# Side-chain changes in a minibinder against an AhpD family alkylhydroperoxidase

The target is an AhpD family alkylhydroperoxidase from Actinomycetes.

Target sequence: MATDHAHAGFDVPAGSDPLGRPVDGSLLGKFIGAAFDGCTSCQDAHLTILVQDAPTTARLVELACVGVQQAMGGLPANLTDLASSDPSSREFRLLVAAGLHEGNDVMWARCAEMAPVERRAAANTAADLLVGLMS

Starting binder sequence: GFELKKRMLRNAVKQYKREGDAEYFPLGVEFITGLIKPMYRRGKLSEEEAEELLDMAERIMEDVRRAN

Folding the sequences together gives this model.
Amino acid sequence: MATDHAHAGFDVPAGSDPLGRPVDGSLLGKFIGAAFDGCTSCQDAHLTILVQDAPTTARLVELACVGVQQAMGGLPANLTDLASSDPSSREFRLLVAAGLHEGNDVMWARCAEMAPVERRAAANTAADLLVGLMS
Amino acid sequence: GFELKKRMLRNAVKQYKREGDAEYFPLGVEFITGLIKPMYRRGKLSEEEAEELLDMAERIMEDVRRAN
């Protein structure tokens, strides 16, 4: 029986981006829940929708950054080093570096400029970080 | 786990008091609060651990509200 596909969603903060575009908190919660449960089929289904939604993707990246910052007492430099061979995706590091060095509104704008495949790479890194924090 | 979530809440308060980060402080506390019931349902937190984290998050938000 495939009851593990029910993946209870997490309650995540939603709100809007700096331009007032809505964040889909329900989608974020379901994606994070599937990622935590290790269900790749559900995770992929939610990602396919999520990557078309730049504000929701940007919020996911932001949550991962806030979570790491709170867990470690600061944001590790390897999450912003674009030249690094770090396991985190370059797309994720590019967004984090923009938010840290240029401002949060720039990070959101850069996320909106990305192709869905780039947002997918960033979202997967964000999910991995969040799952690690929740474990 | 449980101890990590407690550390995250403490660090959020420390950062808020030091920097006055009104945007990210509520975001971090709300994120942790939103994890608690789903993690309890999954057997990853005991009932006592879930209650402690909820009480801690509530006290933190109340203290911040009073400070503002």

All structures and binding effects described here are computed predictions, not laboratory measurements.

## 1. Gln15→Ser

Gln15→Ser, in the binder's first helix, is predicted to be neutral. Glutamine hydrogen-bonds to target Gln69, whereas the shorter serine finds no lasting partner. That bond alone seems to contribute little, and the starting design remains the baseline.

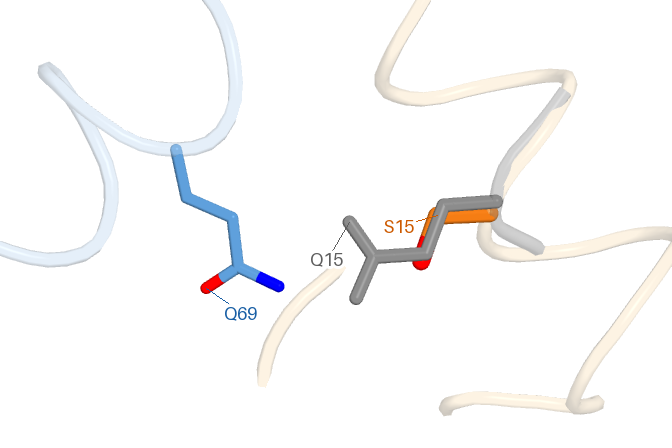
Gln15→Ser, with the old side chain in gray, the new one in orange and target Gln69 in blue. Dashes in these pictures mark polar contacts in a single prediction; the text counts only contacts that most of the models share.

## 2. Pro38→Ala

The calculation strongly favors Pro38→Ala, in the binder's second helix. Proline rests against target Phe10, while alanine meets target Phe36 and Met134. Binder Phe31 picks up target Phe10, and binder Glu23 no longer sits near the like-charged target Glu62, although binder Leu27 loses some packing.

Proline lacks the amide hydrogen needed for helical hydrogen bonding, so alanine may allow a more regular helix that seats better. This candidate becomes the baseline.

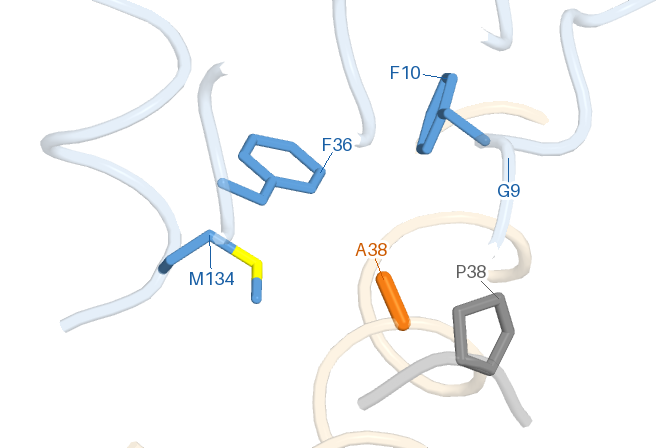
Pro38→Ala beside target Gly9, Phe10, Phe36 and Met134.

## 3. Met8→Trp

In the first helix, Met8→Trp is predicted to be deleterious. Tryptophan keeps methionine's contacts with target Gly67, Gln70, Ala71 and Leu133 and adds a hydrogen bond to Gln70. However, binder Leu4 loses target Ala71, and binder Asn11 loses target Gln70. The bulky ring probably displaces its neighbors, so methionine stays.

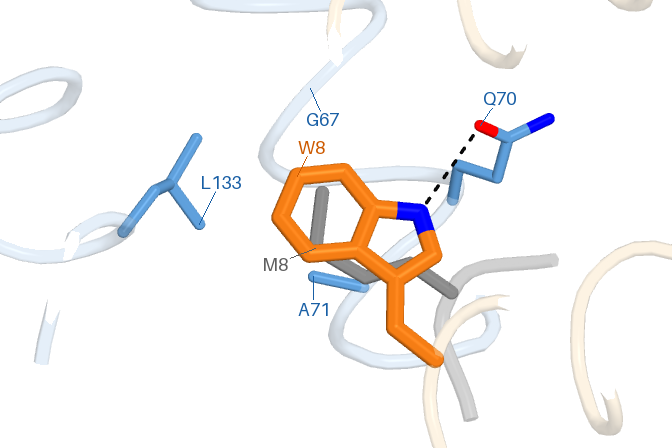
Met8→Trp with target Gly67, Gln70, Ala71 and Leu133.

## 4. Leu35→Val

Leu35→Val is disfavored by the calculation. From the second helix, leucine spans target Phe10, Phe36 and Leu133, but valine reaches only Phe10. This hydrophobic patch appears to need the longer side chain, and the baseline keeps it.

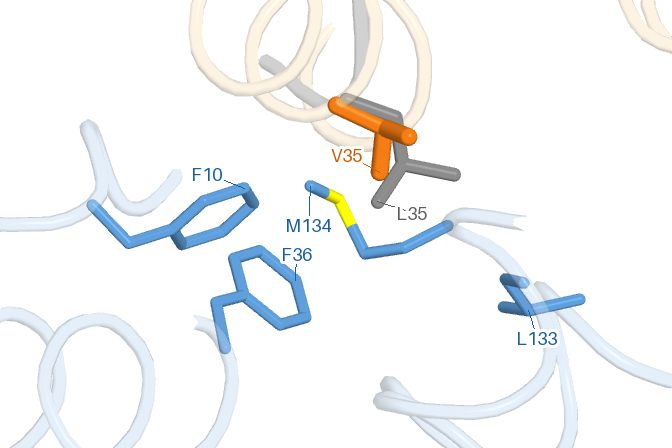
Leu35→Val among target Phe10, Phe36, Leu133 and Met134.

## 5. Lys37→Arg

The calculation is indifferent to Lys37→Arg, in the second helix. Both side chains are positively charged and only graze target Asp11, so the exchange offers little that is new. It is not carried forward.

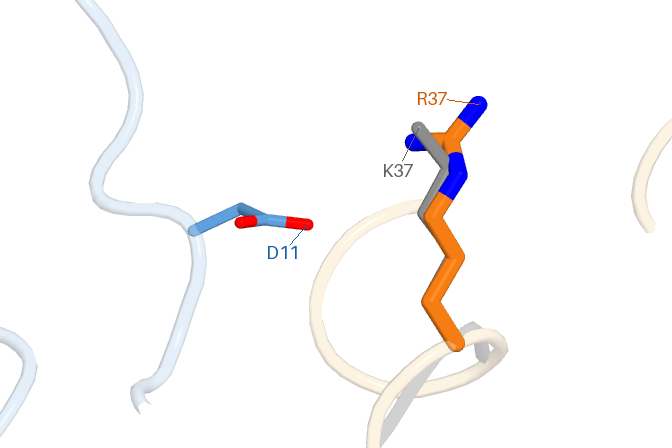
Lys37→Arg near target Asp11.

## 6. Arg42→Val

Arg42→Val, late in the second helix, is predicted to be deleterious. Arginine forms a salt bridge with target Asp37, hydrogen-bonds to the backbone of target Ala8 and Gly33, and lies against target Phe36. Short, uncharged valine merely brushes target Asp37 and Met134. Losing the polar network is the likely cost, and arginine is retained.

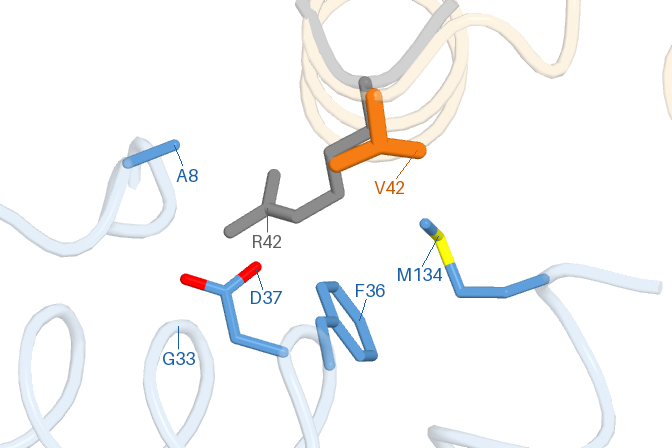
Arg42→Val with target Ala8, Gly33, Phe36, Asp37 and Met134.

## 7. Gly28→Ser

Gly28→Ser is predicted to be beneficial. Glycine's backbone hydrogen bond to target Gln70 gives way to light serine contact with target Val66 and Gln70. The gains come nearby: the binder's Ala12 backbone and Gln15 now hydrogen-bond to target Gln70, and binder Tyr24 to target Gln69. Replacing flexible glycine may steady the second helix and align these groups. This is the new baseline.

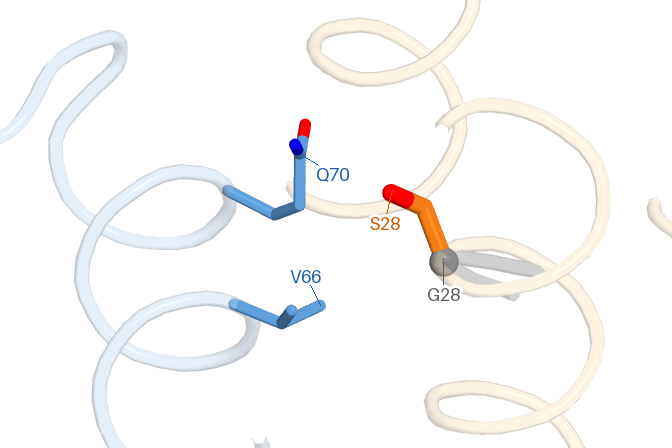
Gly28→Ser beside target Val66 and Gln70.

## 8. Arg42→Glu

The charge reversal Arg42→Glu is strongly disfavored by the calculation. Arginine's salt bridge and backbone hydrogen bonds disappear, and a negative charge now lies close to target Asp37. Repulsion probably compounds the loss, and the candidate is dropped.

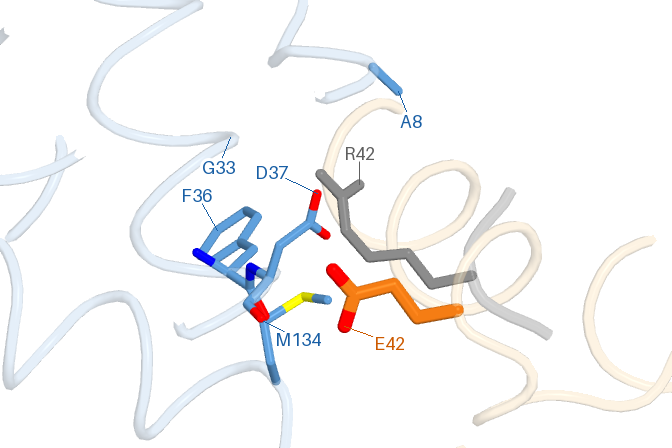
Arg42→Glu with target Ala8, Gly33, Phe36 and Asp37.

## 9. Gln15→Val

A deleterious effect is predicted for Gln15→Val. In this baseline, glutamine hydrogen-bonds to target Gln69 and Gln70, while valine only skims Gln69. Serine is tolerated in candidate 1, before the Gln70 bond exists, so the difference may reflect that added bond or valine's poor fit to a helix. Glutamine stays.

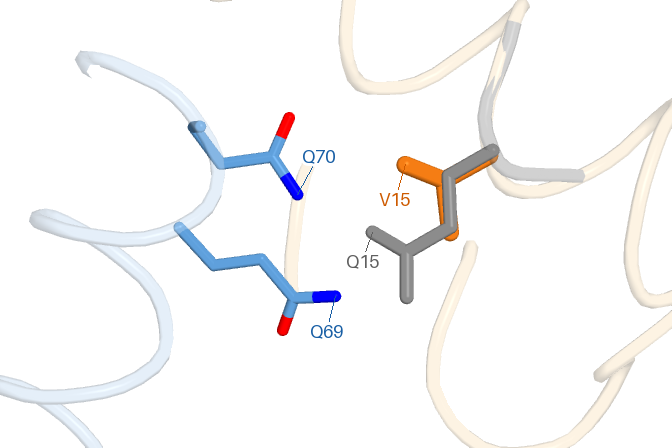
Gln15→Val near target Gln69 and Gln70.

## 10. Glu30→Leu

Glu30→Leu, in the second helix, is predicted to be neutral. Leucine preserves the contact with target Pro13 but gives up a hydrogen bond to the backbone of target Ala14. Neither that bond nor the charge seems essential. The baseline is unchanged.

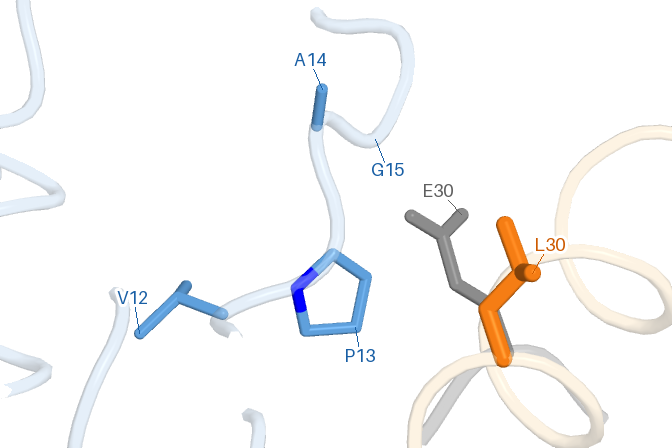
Glu30→Leu alongside target Val12, Pro13, Ala14 and Gly15.

## 11. Arg42→Val with Ser28

On the baseline containing Ser28, the calculation strongly disfavors Arg42→Val. Valine again forfeits the bonds to target Ala8, Gly33 and Asp37, and binder Tyr24 also loses its bond to target Gln69. Binder Arg41 takes up a salt bridge with Asp37, but this apparently cannot replace the full network. Binder Arg42 remains.

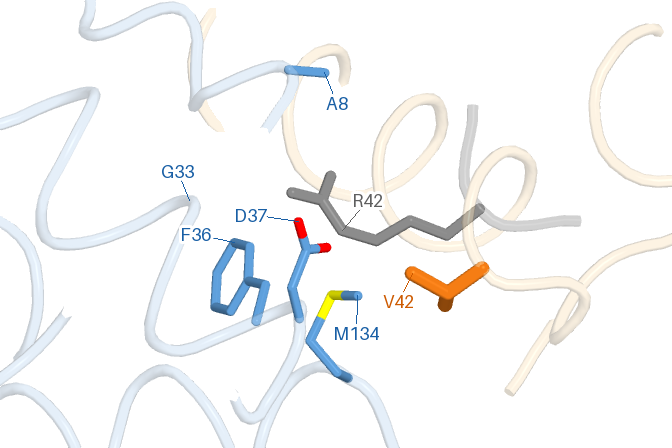
Arg42→Val with target Ala8, Gly33, Phe36, Asp37 and Met134.

## 12. Ala12→Glu

The first-helix mutation Ala12→Glu is predicted to be deleterious. Alanine hydrogen-bonds to target Gln70 through its backbone. Glutamate also bonds to Gln70, but binder Tyr24 loses its bond to target Gln69. A larger residue may disturb this polar cluster, and the mutation is set aside.

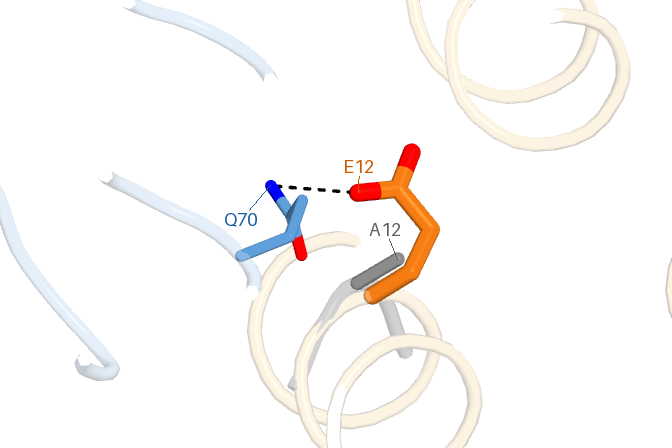
Ala12→Glu beside target Gln70.

## 13. Met8→Leu

Met8→Leu is predicted to be strongly deleterious. Leucine still meets target Gln70 and Ala71 but misses Gly67 and Leu133, and binder Leu4 and Ile32 lose packing too. Taken with the tryptophan result, this suggests that the site suits a long, slender, flexible chain. The baseline keeps methionine.

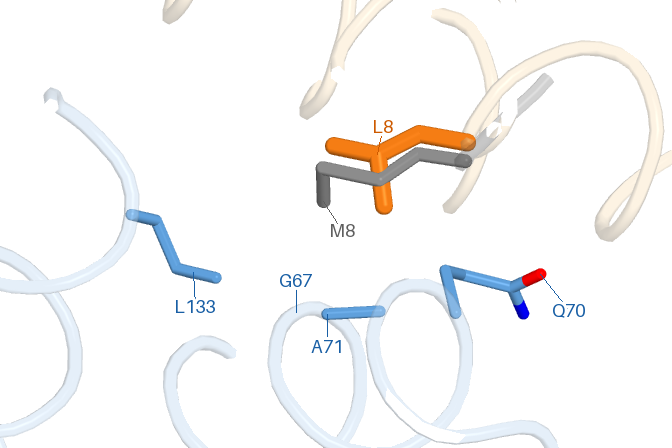
Met8→Leu with target Gly67, Gln70, Ala71 and Leu133.

## 14. Ala12→Tyr

The calculation disfavors Ala12→Tyr. The backbone hydrogen bond to target Gln70 gives way to a glancing contact. Binder Asn11 and Gln15 also lose interactions with Gln70, although binder Phe25 gains contact with target Cys65 and Gln69. As with glutamate, extra bulk seems to unsettle the neighbors, so alanine stays.

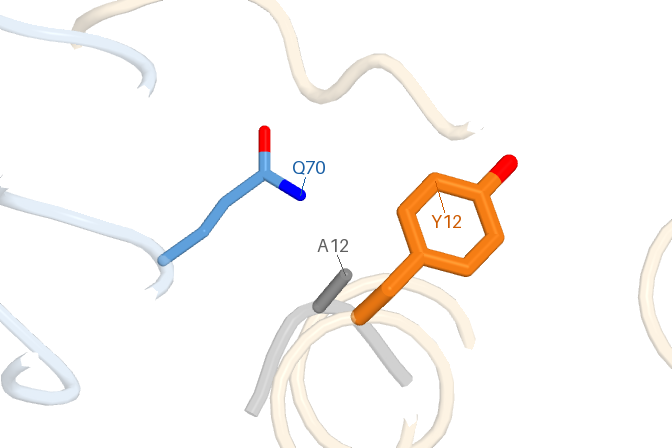
Ala12→Tyr beside target Gln70.

## 15. Met39→Val

Met39→Val comes out neutral in the calculation. Either residue rests against target Met134 from the second helix, and contacts elsewhere are both gained and lost. A smaller hydrophobic side chain appears sufficient, but it is not adopted.

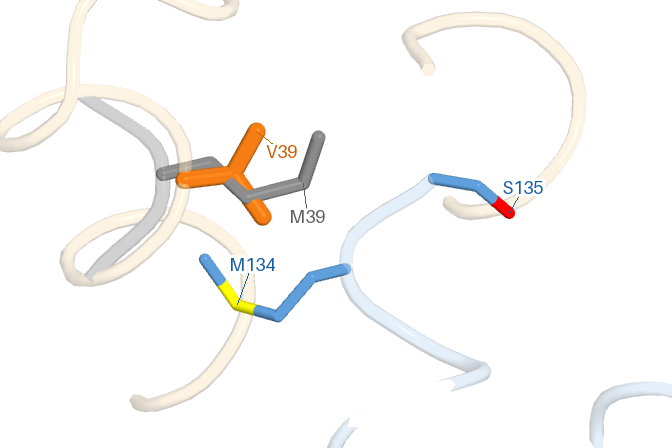
Met39→Val near target Met134 and Ser135.

## 16. Arg42→Trp

A strongly deleterious effect is predicted for Arg42→Trp. Tryptophan covers target Ala8, Phe36, Asp37 and Met134 and even hydrogen-bonds to Asp37, yet it lacks arginine's salt bridge and bonds to the target backbone. Broader packing seems a poor substitute for those polar interactions. The baseline stands.

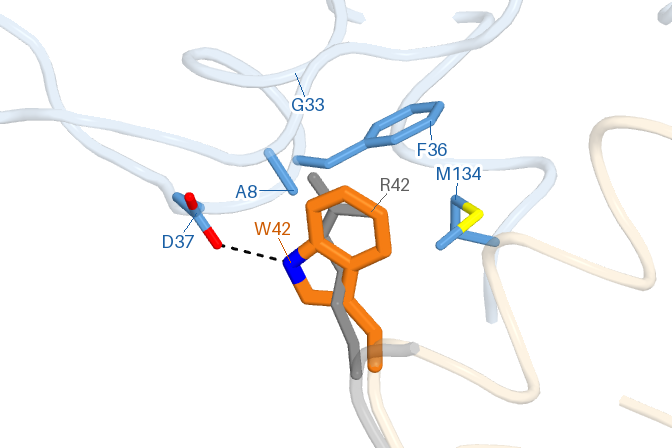
Arg42→Trp with target Ala8, Gly33, Phe36, Asp37 and Met134.

## 17. Pro26→Ile

Pro26→Ile, early in the second helix, is strongly favored by the calculation. Neither residue makes sustained contact with the target, so direct contacts do not explain the result. Nearby, binder Gln15 and Tyr24 settle against target Gln69, with Tyr24 giving up its hydrogen bond, and binder Leu27 meets target Val66. Removing proline may improve the geometry of the helix. This candidate becomes the baseline.

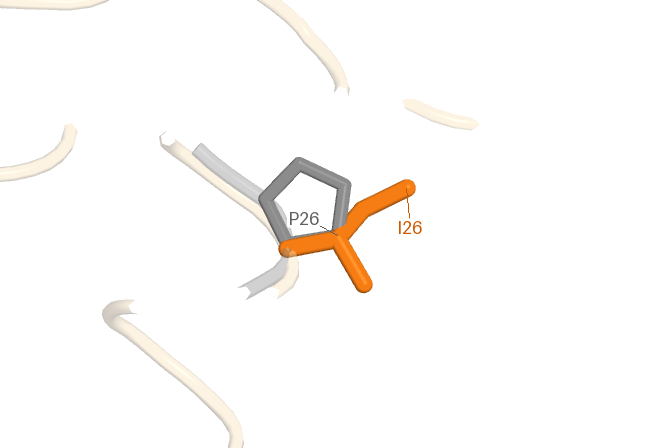
Pro26→Ile, with no target residue close enough to be shown.

## 18. Gly34→Ile

Gly34→Ile is predicted to be deleterious. Glycine sits lightly against target Phe10 and Asp11, whereas isoleucine engages the target loop from Phe10 to Pro13. Meanwhile, binder Glu30 loses target Pro13, and binder Phe31 loses target Val66 and Gly67. The added bulk may wedge the second helix away from these partners, so glycine is kept.

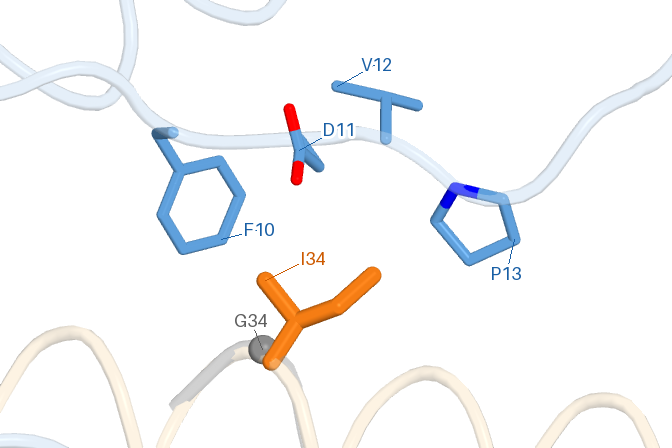
Gly34→Ile against target Phe10, Asp11, Val12 and Pro13.

## What the target wants from a binder

The best design carries Pro26→Ile, Gly28→Ser and Pro38→Ala. The calculation strongly favors it over the start and models its interface with confidence.

Final binder sequence: GFELKKRMLRNAVKQYKREGDAEYFILSVEFITGLIKAMYRRGKLSEEEAEELLDMAERIMEDVRRAN

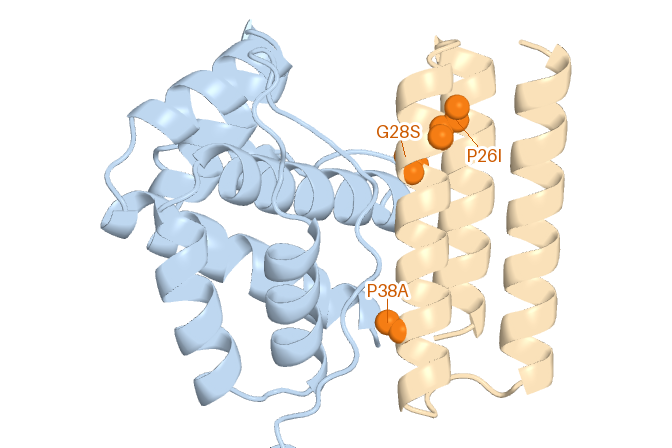
The final complex, with the target in pale blue, the binder in pale orange and the side chains that differ from the start as orange spheres.

The predictions favor a closely fitted hydrophobic center. A slender methionine at binder position 8 lies across target Gly67, Gln70 and Ala71. Binder Phe31 and Leu35 share target Phe10 and Leu133, while a small alanine at position 38 meets target Phe36 and Met134.

Polar interactions complete the modelled interface. Arginine is preferred at binder position 42, where it pairs with target Asp37 and bonds to the nearby backbone. Binder Asn11, Ala12, Gln15 and Ser28 form hydrogen bonds around target Gln70. Binder positions 30, 37 and 39 each tolerate the substitution examined.

The predictions weigh against proline at binder positions 26 and 38, bulk at 12 and 34, a shorter chain at 35, valine at 15, and a branched or bulky replacement at 8. At position 42, they disfavor both acidic and hydrophobic side chains in place of arginine.